A helical minibinder against a VapC family toxin

The target is a type II toxin-antitoxin system VapC family toxin from Candidatus Methanoperedenaceae: MTESKKPGSKIILDTCVLLEYFLNSKKADEVEKLLNKIVSGELEGHISSSTITEITTIFIRENAENKIPEVLDFLKNSFLIIDTTPEIAFLAGTIKAKYQTREKGLSHVDAVICASAILFDCTIVTYDSEFDRVSEVIIKRPQNIK

The starting binder has 65 residues: NKEAIRELADILQEETKKILEAALKKVLESIDDDDDEEKEAVTSAYREAMILLMTGVAALRKRAQ

The predicted pose of the binder on its target:
């Protein structure tokens, strides 16, 4: 009999969290602790396929294309990757429209992450405060994951 | 068998990670506080090794599922 995951153990990472690690920022140590929990199976980690797009773009622009196979191998082994299906795309559009104001709006990728989180019952892990406005999702910062 | 593979993943994650962390700490302590370039190079090498370790552990756990 397969045991159920604990509540809150399914997470989806915003791209910014992974960038803090890959670019070795001062937040990299706290992200590493989170990544080890994902790799150990303590947390079920998800990313959007759009996150791969964003990371690939940055690595090529920074003339680090040669590191992409290693990073992709890490992501494919450590995370469950969520594709943007028509169902996710429709929900993302609904969320984007609901929280769009004249002065503020969710990016396309942020809306896709929110939709993915709702449909896969994931907590969103991010440093970006824009997600805090979205009442349908649960948000945590990397340092607050237990 | 799958339980042996899970045990290997656990051992690699626990013991090898500790070795990498200890090595980084020891080398950083030997570097002048002002030499940010050398500290960054050593930390970058540590990150690359940690990525490879985590990838291997994750791959082993997948095979054990």

The site is mostly helical. Target Tyr21, Phe22, Leu35, Val39 and Phe74 form a hydrophobic patch, bordered by the acids Asp29, Glu32, Glu70 and Asp73 and the polar Asn24, Asn36, Ser40 and Asn77. The binder lays its second helix across this surface, with its first helix alongside. All structures here are computed, and every effect on binding is a prediction rather than a measurement. Mutations are always in the binder, and each round is compared with the parent sequence, the best design up to that point.

We begin with Lys17Arg/Ala59Lys. Lys17 rests against target Asn36, and Ala59 just grazes target Asn77. Versus the parent sequence, the pair is predicted to bind better, and it is carried forward. Lys59 forms a salt bridge with target Asp73 and lies against Asn77, which gains a hydrogen bond from binder Lys62 but loses contact with binder Thr55. Arg17 hardly reaches Asn36. The salt bridge is a plausible cause, though neither mutation is tested alone.

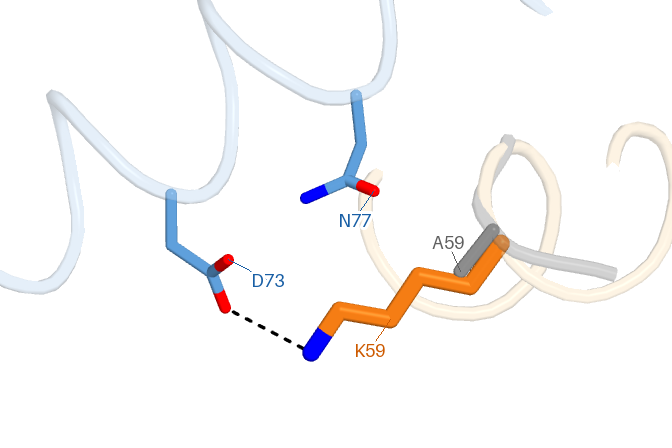
Ala59Lys near target Asp73 and Asn77, with the old side chain in gray, the new one in orange and target residues in blue. The close-ups each come from a single predicted structure, whose polar contacts are dashed; the discussion ignores those that don't recur across predictions.

Arg61Glu replaces an arginine that hydrogen-bonds to the backbone of target Val39 and leans on Ser40. With it applied, predicted binding is sharply reduced, and the parent stays. No reliable bound structure emerges. Glutamate cannot donate a hydrogen bond to a backbone carbonyl, and its charge may be unwelcome beside one.

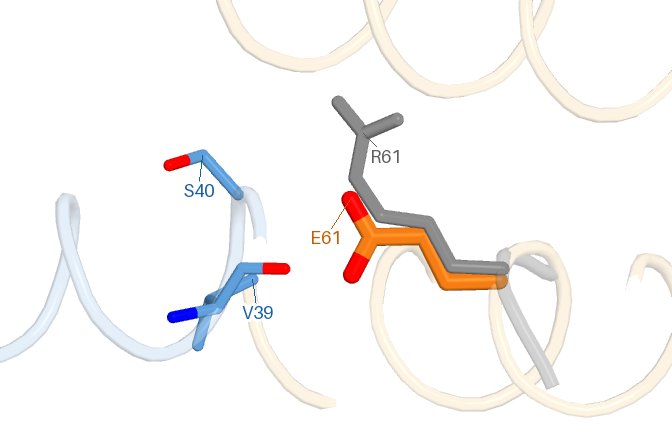
Arg61Glu overlaid on the parent pose, with target Val39 and Ser40.

Arg47Thr/Met54Ile alters two well-connected residues. Arg47 forms salt bridges with target Asp29 and Glu32, hydrogen-bonds to Asn24 and lies against Tyr21 and Ala28, while Met54 nestles among target Tyr21, Leu35, Asn36, Val39 and Phe74. In silico, affinity falls far below the parent's, and the pair is dropped. The binder cannot be placed with confidence. Both replacements are shorter and beta-branched, so either could fall short of its partners.

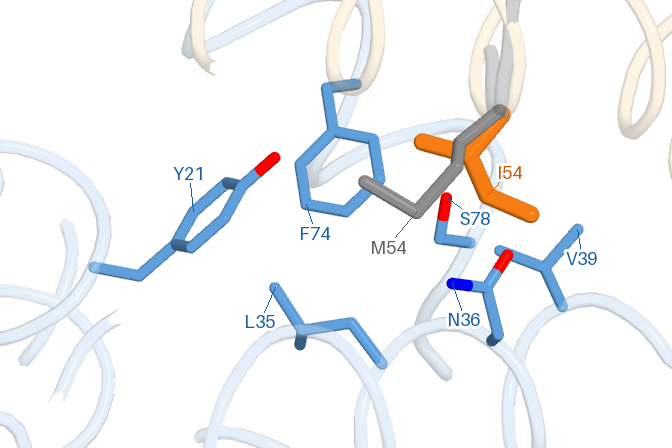
Met54Ile overlaid on the parent pose, with target Tyr21, Leu35, Asn36, Val39, Phe74 and Ser78.

Leu52Phe enlarges a side chain that rests on target Glu70. Its modeled effect on binding is negligible, so leucine stays. The ring meets the same glutamate and nothing new, suggesting that extra bulk has little to do here.

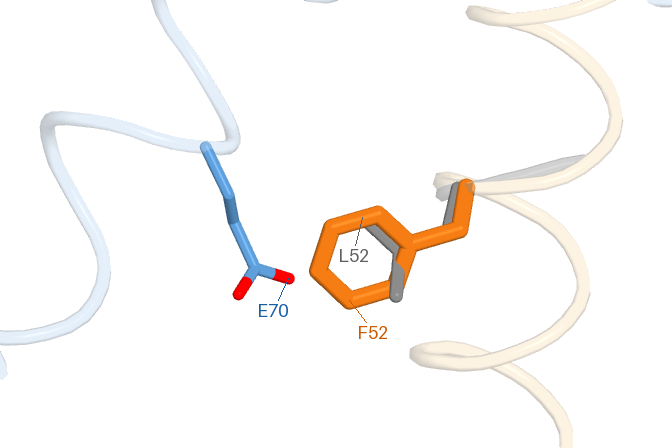
Leu52Phe beside target Glu70.

Next comes Gln13Leu/Leu52Phe/Met54Ile/Ala58Met. Gln13 hydrogen-bonds to the backbone of target Asn36 and touches Ser40, Leu52 meets Glu70, Met54 sits in the hydrophobic patch, and Ala58 lies against target Asn77 and Ser78. The predicted outcome is a large loss of binding, and the set is discarded. Leu13 trades its hydrogen bond for contact with Val39, which Met58 also reaches, and Phe52 stays on Glu70. Ile54 keeps only Val39 and Phe74. Poorer filling of the patch may matter, but the blame cannot be apportioned.

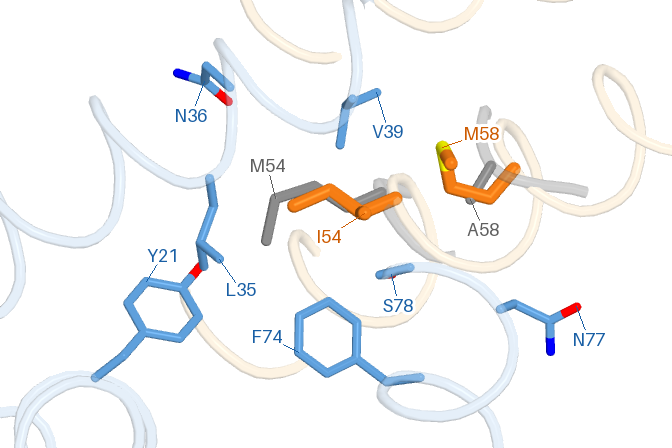
Met54Ile and Ala58Met with target Tyr21, Leu35, Asn36, Val39, Phe74, Asn77 and Ser78.

Arg47Leu/Leu52Ile changes the arginine paired with target Asp29 and Glu32 and the leucine on target Glu70. Versus the parent sequence, this variant is predicted to bind far worse and is set aside. It has no trustworthy pose. Losing the salt bridges seems the likelier cause, though this pair alone cannot show it.

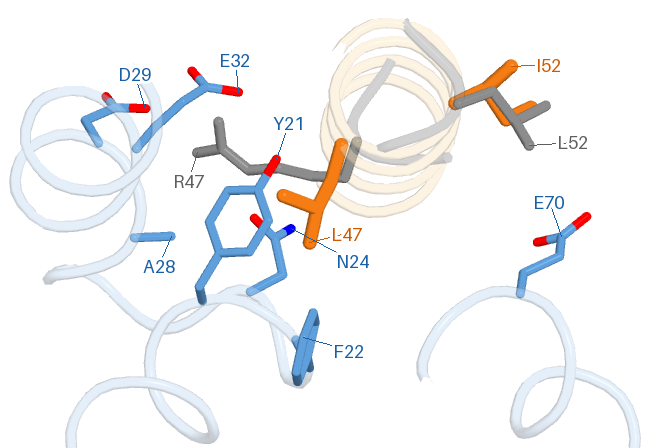
Arg47Leu and Leu52Ile overlaid on the parent pose, with target Tyr21, Phe22, Asn24, Ala28, Asp29, Glu32 and Glu70.

Arg47Tyr/Lys59His puts rings in place of the same arginine and of the lysine paired with target Asp73. With these applied, modeled binding is greatly reduced, and the parent stands. Again the complex is uncertain. Tyrosine is neutral and histidine mostly so, which probably leaves both acidic regions without their partners.

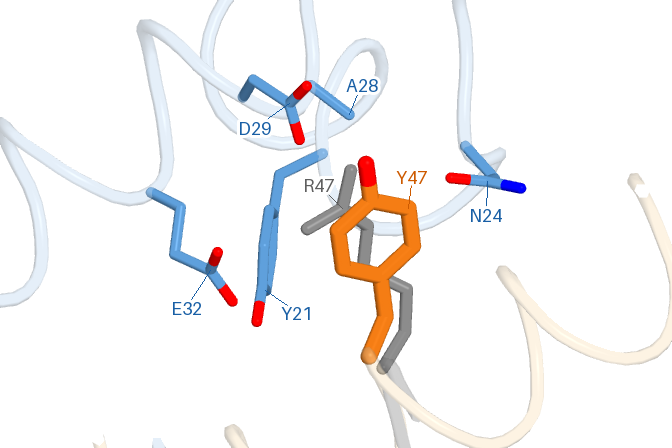
Arg47Tyr overlaid on the parent pose, with target Tyr21, Asn24, Ala28, Asp29 and Glu32.

In Ala4Glu/Ala41Glu/Ile51Leu/Gly56Thr, only Ile51 has steady contacts, with target Tyr21, Phe22 and Phe74. In silico, affinity improves, and all four mutations enter the parent sequence. Leu51 keeps Phe74 but shifts toward target Glu70 and Val71, while the other three remain clear of the target. Leucine may fit better and generally favors a helix more than isoleucine, but the others could help indirectly through the fold or overall charge.

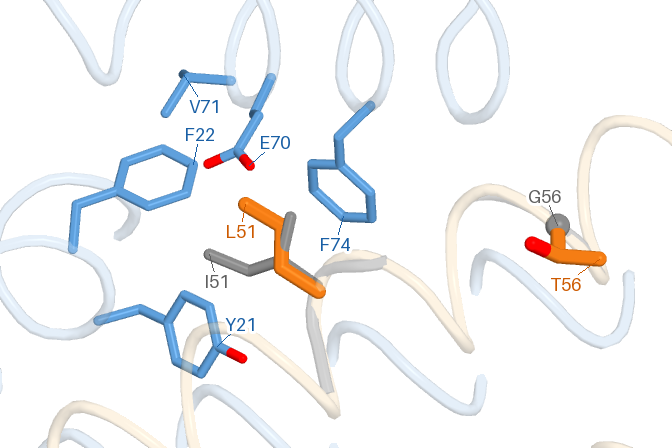
Ile51Leu and Gly56Thr with target Tyr21, Phe22, Glu70, Val71 and Phe74.

Glu21Lys/Leu51Phe/Met54Phe/Arg61Ser follows. Binder Glu21 sits near the like charge of target Glu32, Leu51 and Met54 share target Phe74, and Arg61 bonds to the backbone of target Val39. Predicted engagement is weaker than the parent's, so none is kept. Lys21 finds no steady partner, Phe51 adds Phe22, Phe54 gains Glu32 but loses Tyr21, and Ser61 only brushes Val39. Binder Arg17 gains a salt bridge to Glu32, which apparently does not offset the lost backbone bond or altered packing.

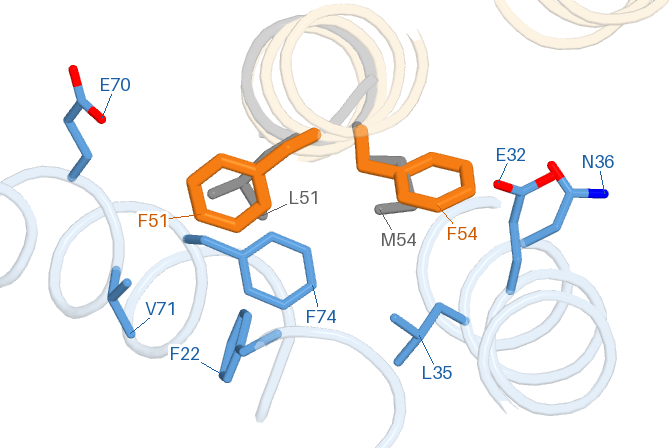
Met54Phe and Leu51Phe with target Phe22, Glu32, Leu35, Asn36, Glu70, Val71 and Phe74.

Arg61Phe changes only the arginine at target Val39 and Ser40. The computed outcome is a loss of binding, and arginine stays. The ring lies against both residues but offers no hydrogen bond. Together with the glutamate result, this suggests that the position needs a donor and that packing is no substitute.

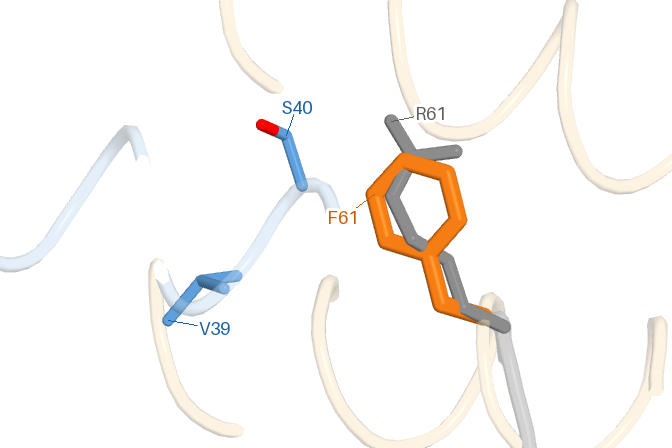
Arg61Phe with target Val39 and Ser40.

Glu48Asn removes an acid that began paired with target Lys67 but now only skims target Glu70. Versus the parent sequence, it is predicted to bind about equally well and is not adopted. Asn48 has no lasting contact, so there was probably little to lose.

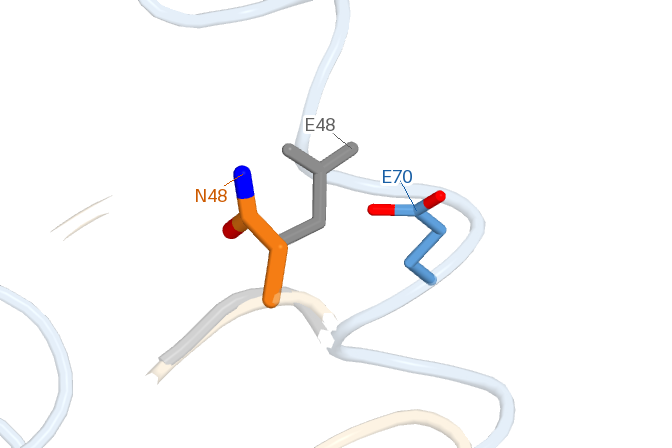
Glu48Asn near target Glu70.

Gln13Glu/Tyr46Ala/Met50Phe/Ala58Met spans both helices. Gln13 bonds to the backbone of target Asn36, Tyr46 hydrogen-bonds to target Glu32, Met50 lies against that same acid, and Ala58 meets target Asn77 and Ser78. With these applied, binding is expected to be much reduced, and the parent is retained. No dependable pose is found. Lost hydrogen bond donors and added bulk are both possible causes.

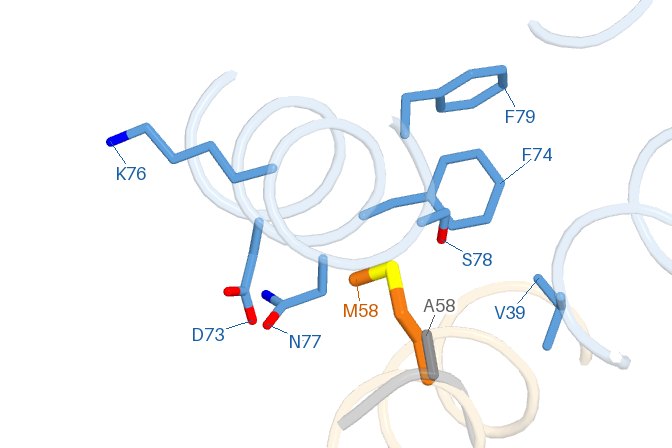
Ala58Met overlaid on the parent pose, with target Val39, Asp73, Phe74, Lys76, Asn77, Ser78 and Phe79.

Glu48Asp shortens the acid that skims target Glu70. In silico, affinity is on par with the parent's, and glutamate stays. Asp48 does form a salt bridge with target Lys67, but a peripheral ion pair, competing with water, may be worth little.

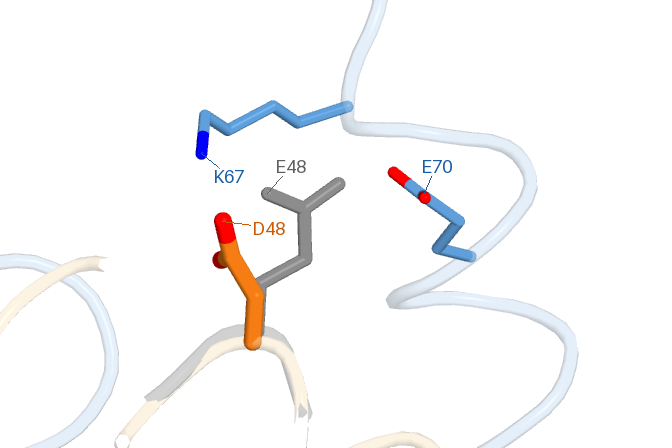
Glu48Asp with target Lys67 and Glu70.

Arg47Leu on its own replaces the arginine that engages target Asn24, Asp29 and Glu32. Modeled engagement drops steeply, and the mutation is rejected. The binder again lacks a credible placement, so this change is damaging without help from another. Threonine, leucine and tyrosine all lack the long, charged side chain that seems to anchor the binder here.

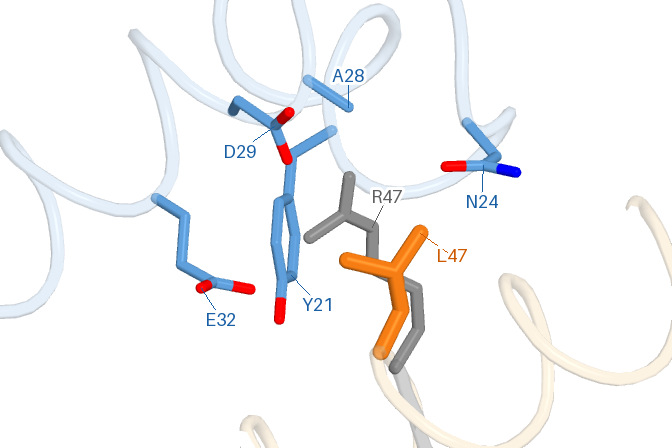
Arg47Leu overlaid on the parent pose, with target Tyr21, Asn24, Ala28, Asp29 and Glu32.

Tyr46Lys replaces a tyrosine that both lies against and hydrogen-bonds to target Glu32. The predicted outcome is weaker binding, so tyrosine stays. Lys46 makes a salt bridge to Glu32 but no longer packs against it. With binder Arg47 already pairing with that acid, the ring may be more useful than another charge.

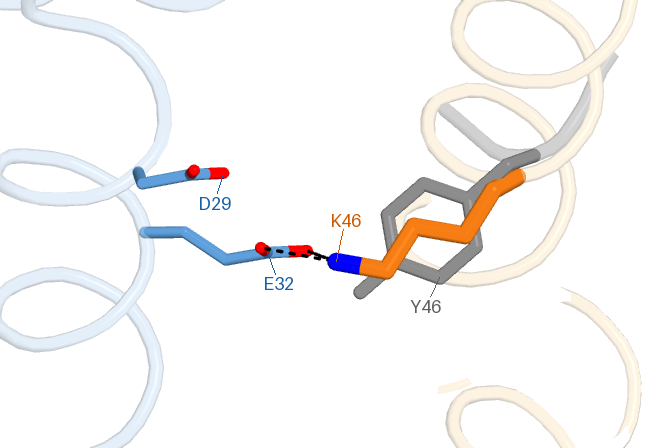
Tyr46Lys with target Asp29 and Glu32.

Tyr46Arg/Arg61Glu changes the tyrosine on target Glu32 and the arginine at target Val39 and Ser40. Versus the parent sequence, the pair is predicted to bind far worse and is discarded. No convincing complex results. Arg61Glu did as much alone, so we learn little about Arg46.

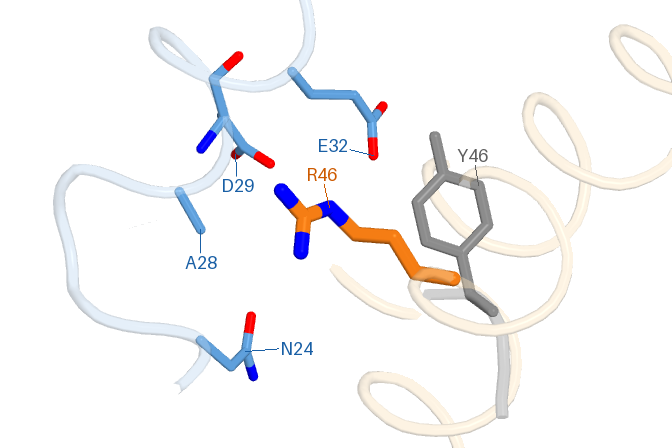
Tyr46Arg overlaid on the parent pose, with target Asn24, Ala28, Asp29 and Glu32.

Arg17Thr shortens a side chain in glancing contact with target Asn36. With it applied, binding is presumably maintained, and the parent is unchanged. Thr17 makes an equally faint contact. That arginine is dispensable here points, indirectly, to Lys59 as the useful half of the first round.

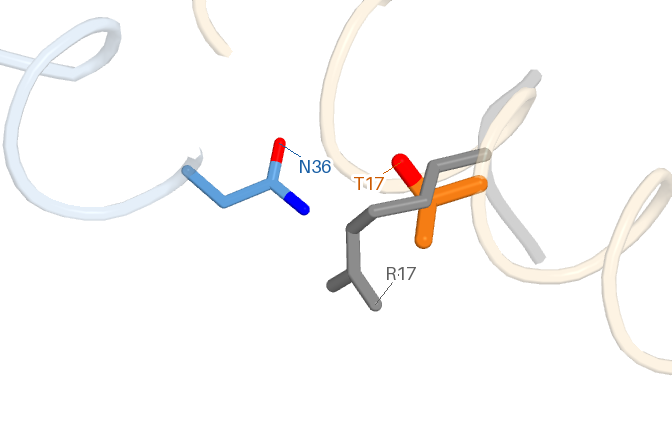
Arg17Thr near target Asn36.

Gln13His replaces the glutamine that bonds to the backbone of target Asn36 and touches Ser40. In silico, affinity improves, and this variant becomes the parent sequence. His13 hydrogen-bonds to Asn36 and lies against Asn36, Val39 and Ser40. Binder Arg17 settles onto Asn36, and binder Arg61 moves its backbone bond from Val39 to Ser40. The imidazole probably helps by adding packing surface while keeping a polar bond.

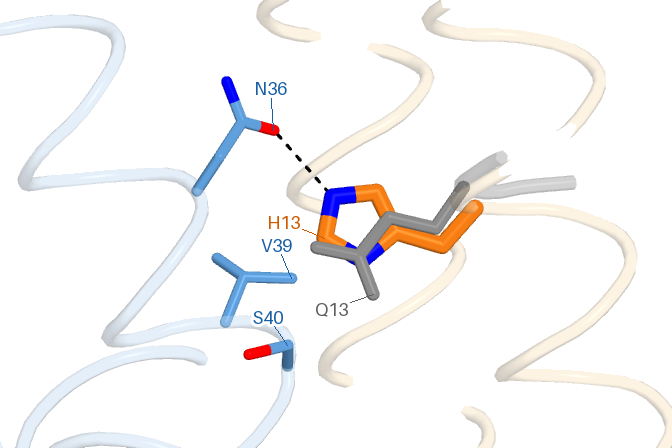
Gln13His with target Asn36, Val39 and Ser40.

Lys62Ile replaces a lysine that touches and hydrogen-bonds to target Asn77. Predicted engagement is comparable to the parent's, and lysine stays. Ile62 keeps the contact without the hydrogen bond, which suggests that this bond near the binder's end contributes little.

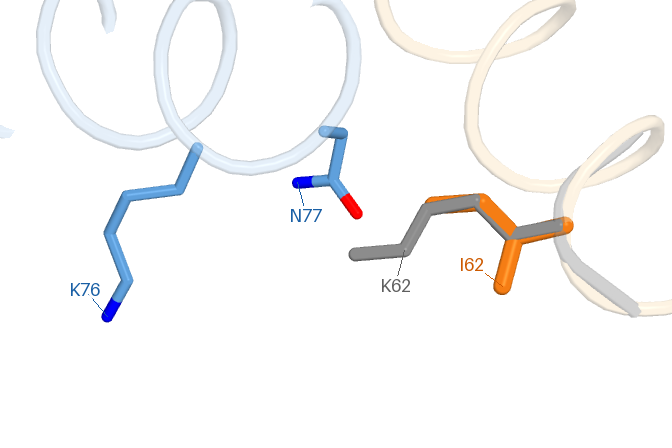
Lys62Ile with target Lys76 and Asn77.

The best design carries Ala4Glu/Gln13His/Lys17Arg/Ala41Glu/Ile51Leu/Gly56Thr/Ala59Lys. It has a confidently modeled interface and is predicted to bind far better than the start.

Its sequence is: NKEEIRELADILHEETRKILEAALKKVLESIDDDDDEEKEEVTSAYREAMLLLMTTVAKLRKRAQ

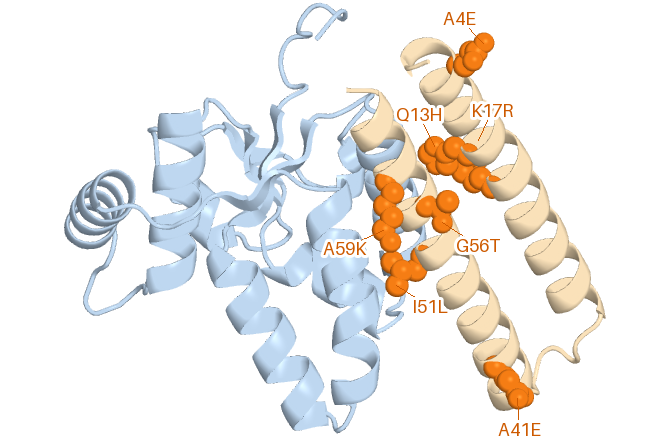
The final complex, with the target in pale blue, the binder in pale orange and side chains that differ from the start as orange spheres.

The predictions favor a helix with aliphatic side chains on the target's hydrophobic patch and well-placed polar groups around it. The clearest preferences are for binder Arg47 against target Asn24, Asp29 and Glu32, and binder Arg61 as a donor to the backbone at target Val39 and Ser40. Binder position 46 prefers tyrosine to lysine on target Glu32, and position 13 favors histidine, which both bonds and packs at target Asn36. Binder Met54 and Leu51 in the patch, Ala58 beside target Asn77 and Ser78, and Lys59 opposite target Asp73 are also favored, though the evidence comes only from combined mutations.

The changes to avoid are an uncharged residue at binder position 47, an acid or phenylalanine at 61 and, less certainly, isoleucine or phenylalanine at 54 and methionine at 58. Binder positions 17, 48, 52 and 62 tolerate the single substitutions tried. A new salt bridge is not enough in itself, since the one from Asp48 brings no predicted gain and the one from Lys46 comes with a predicted loss.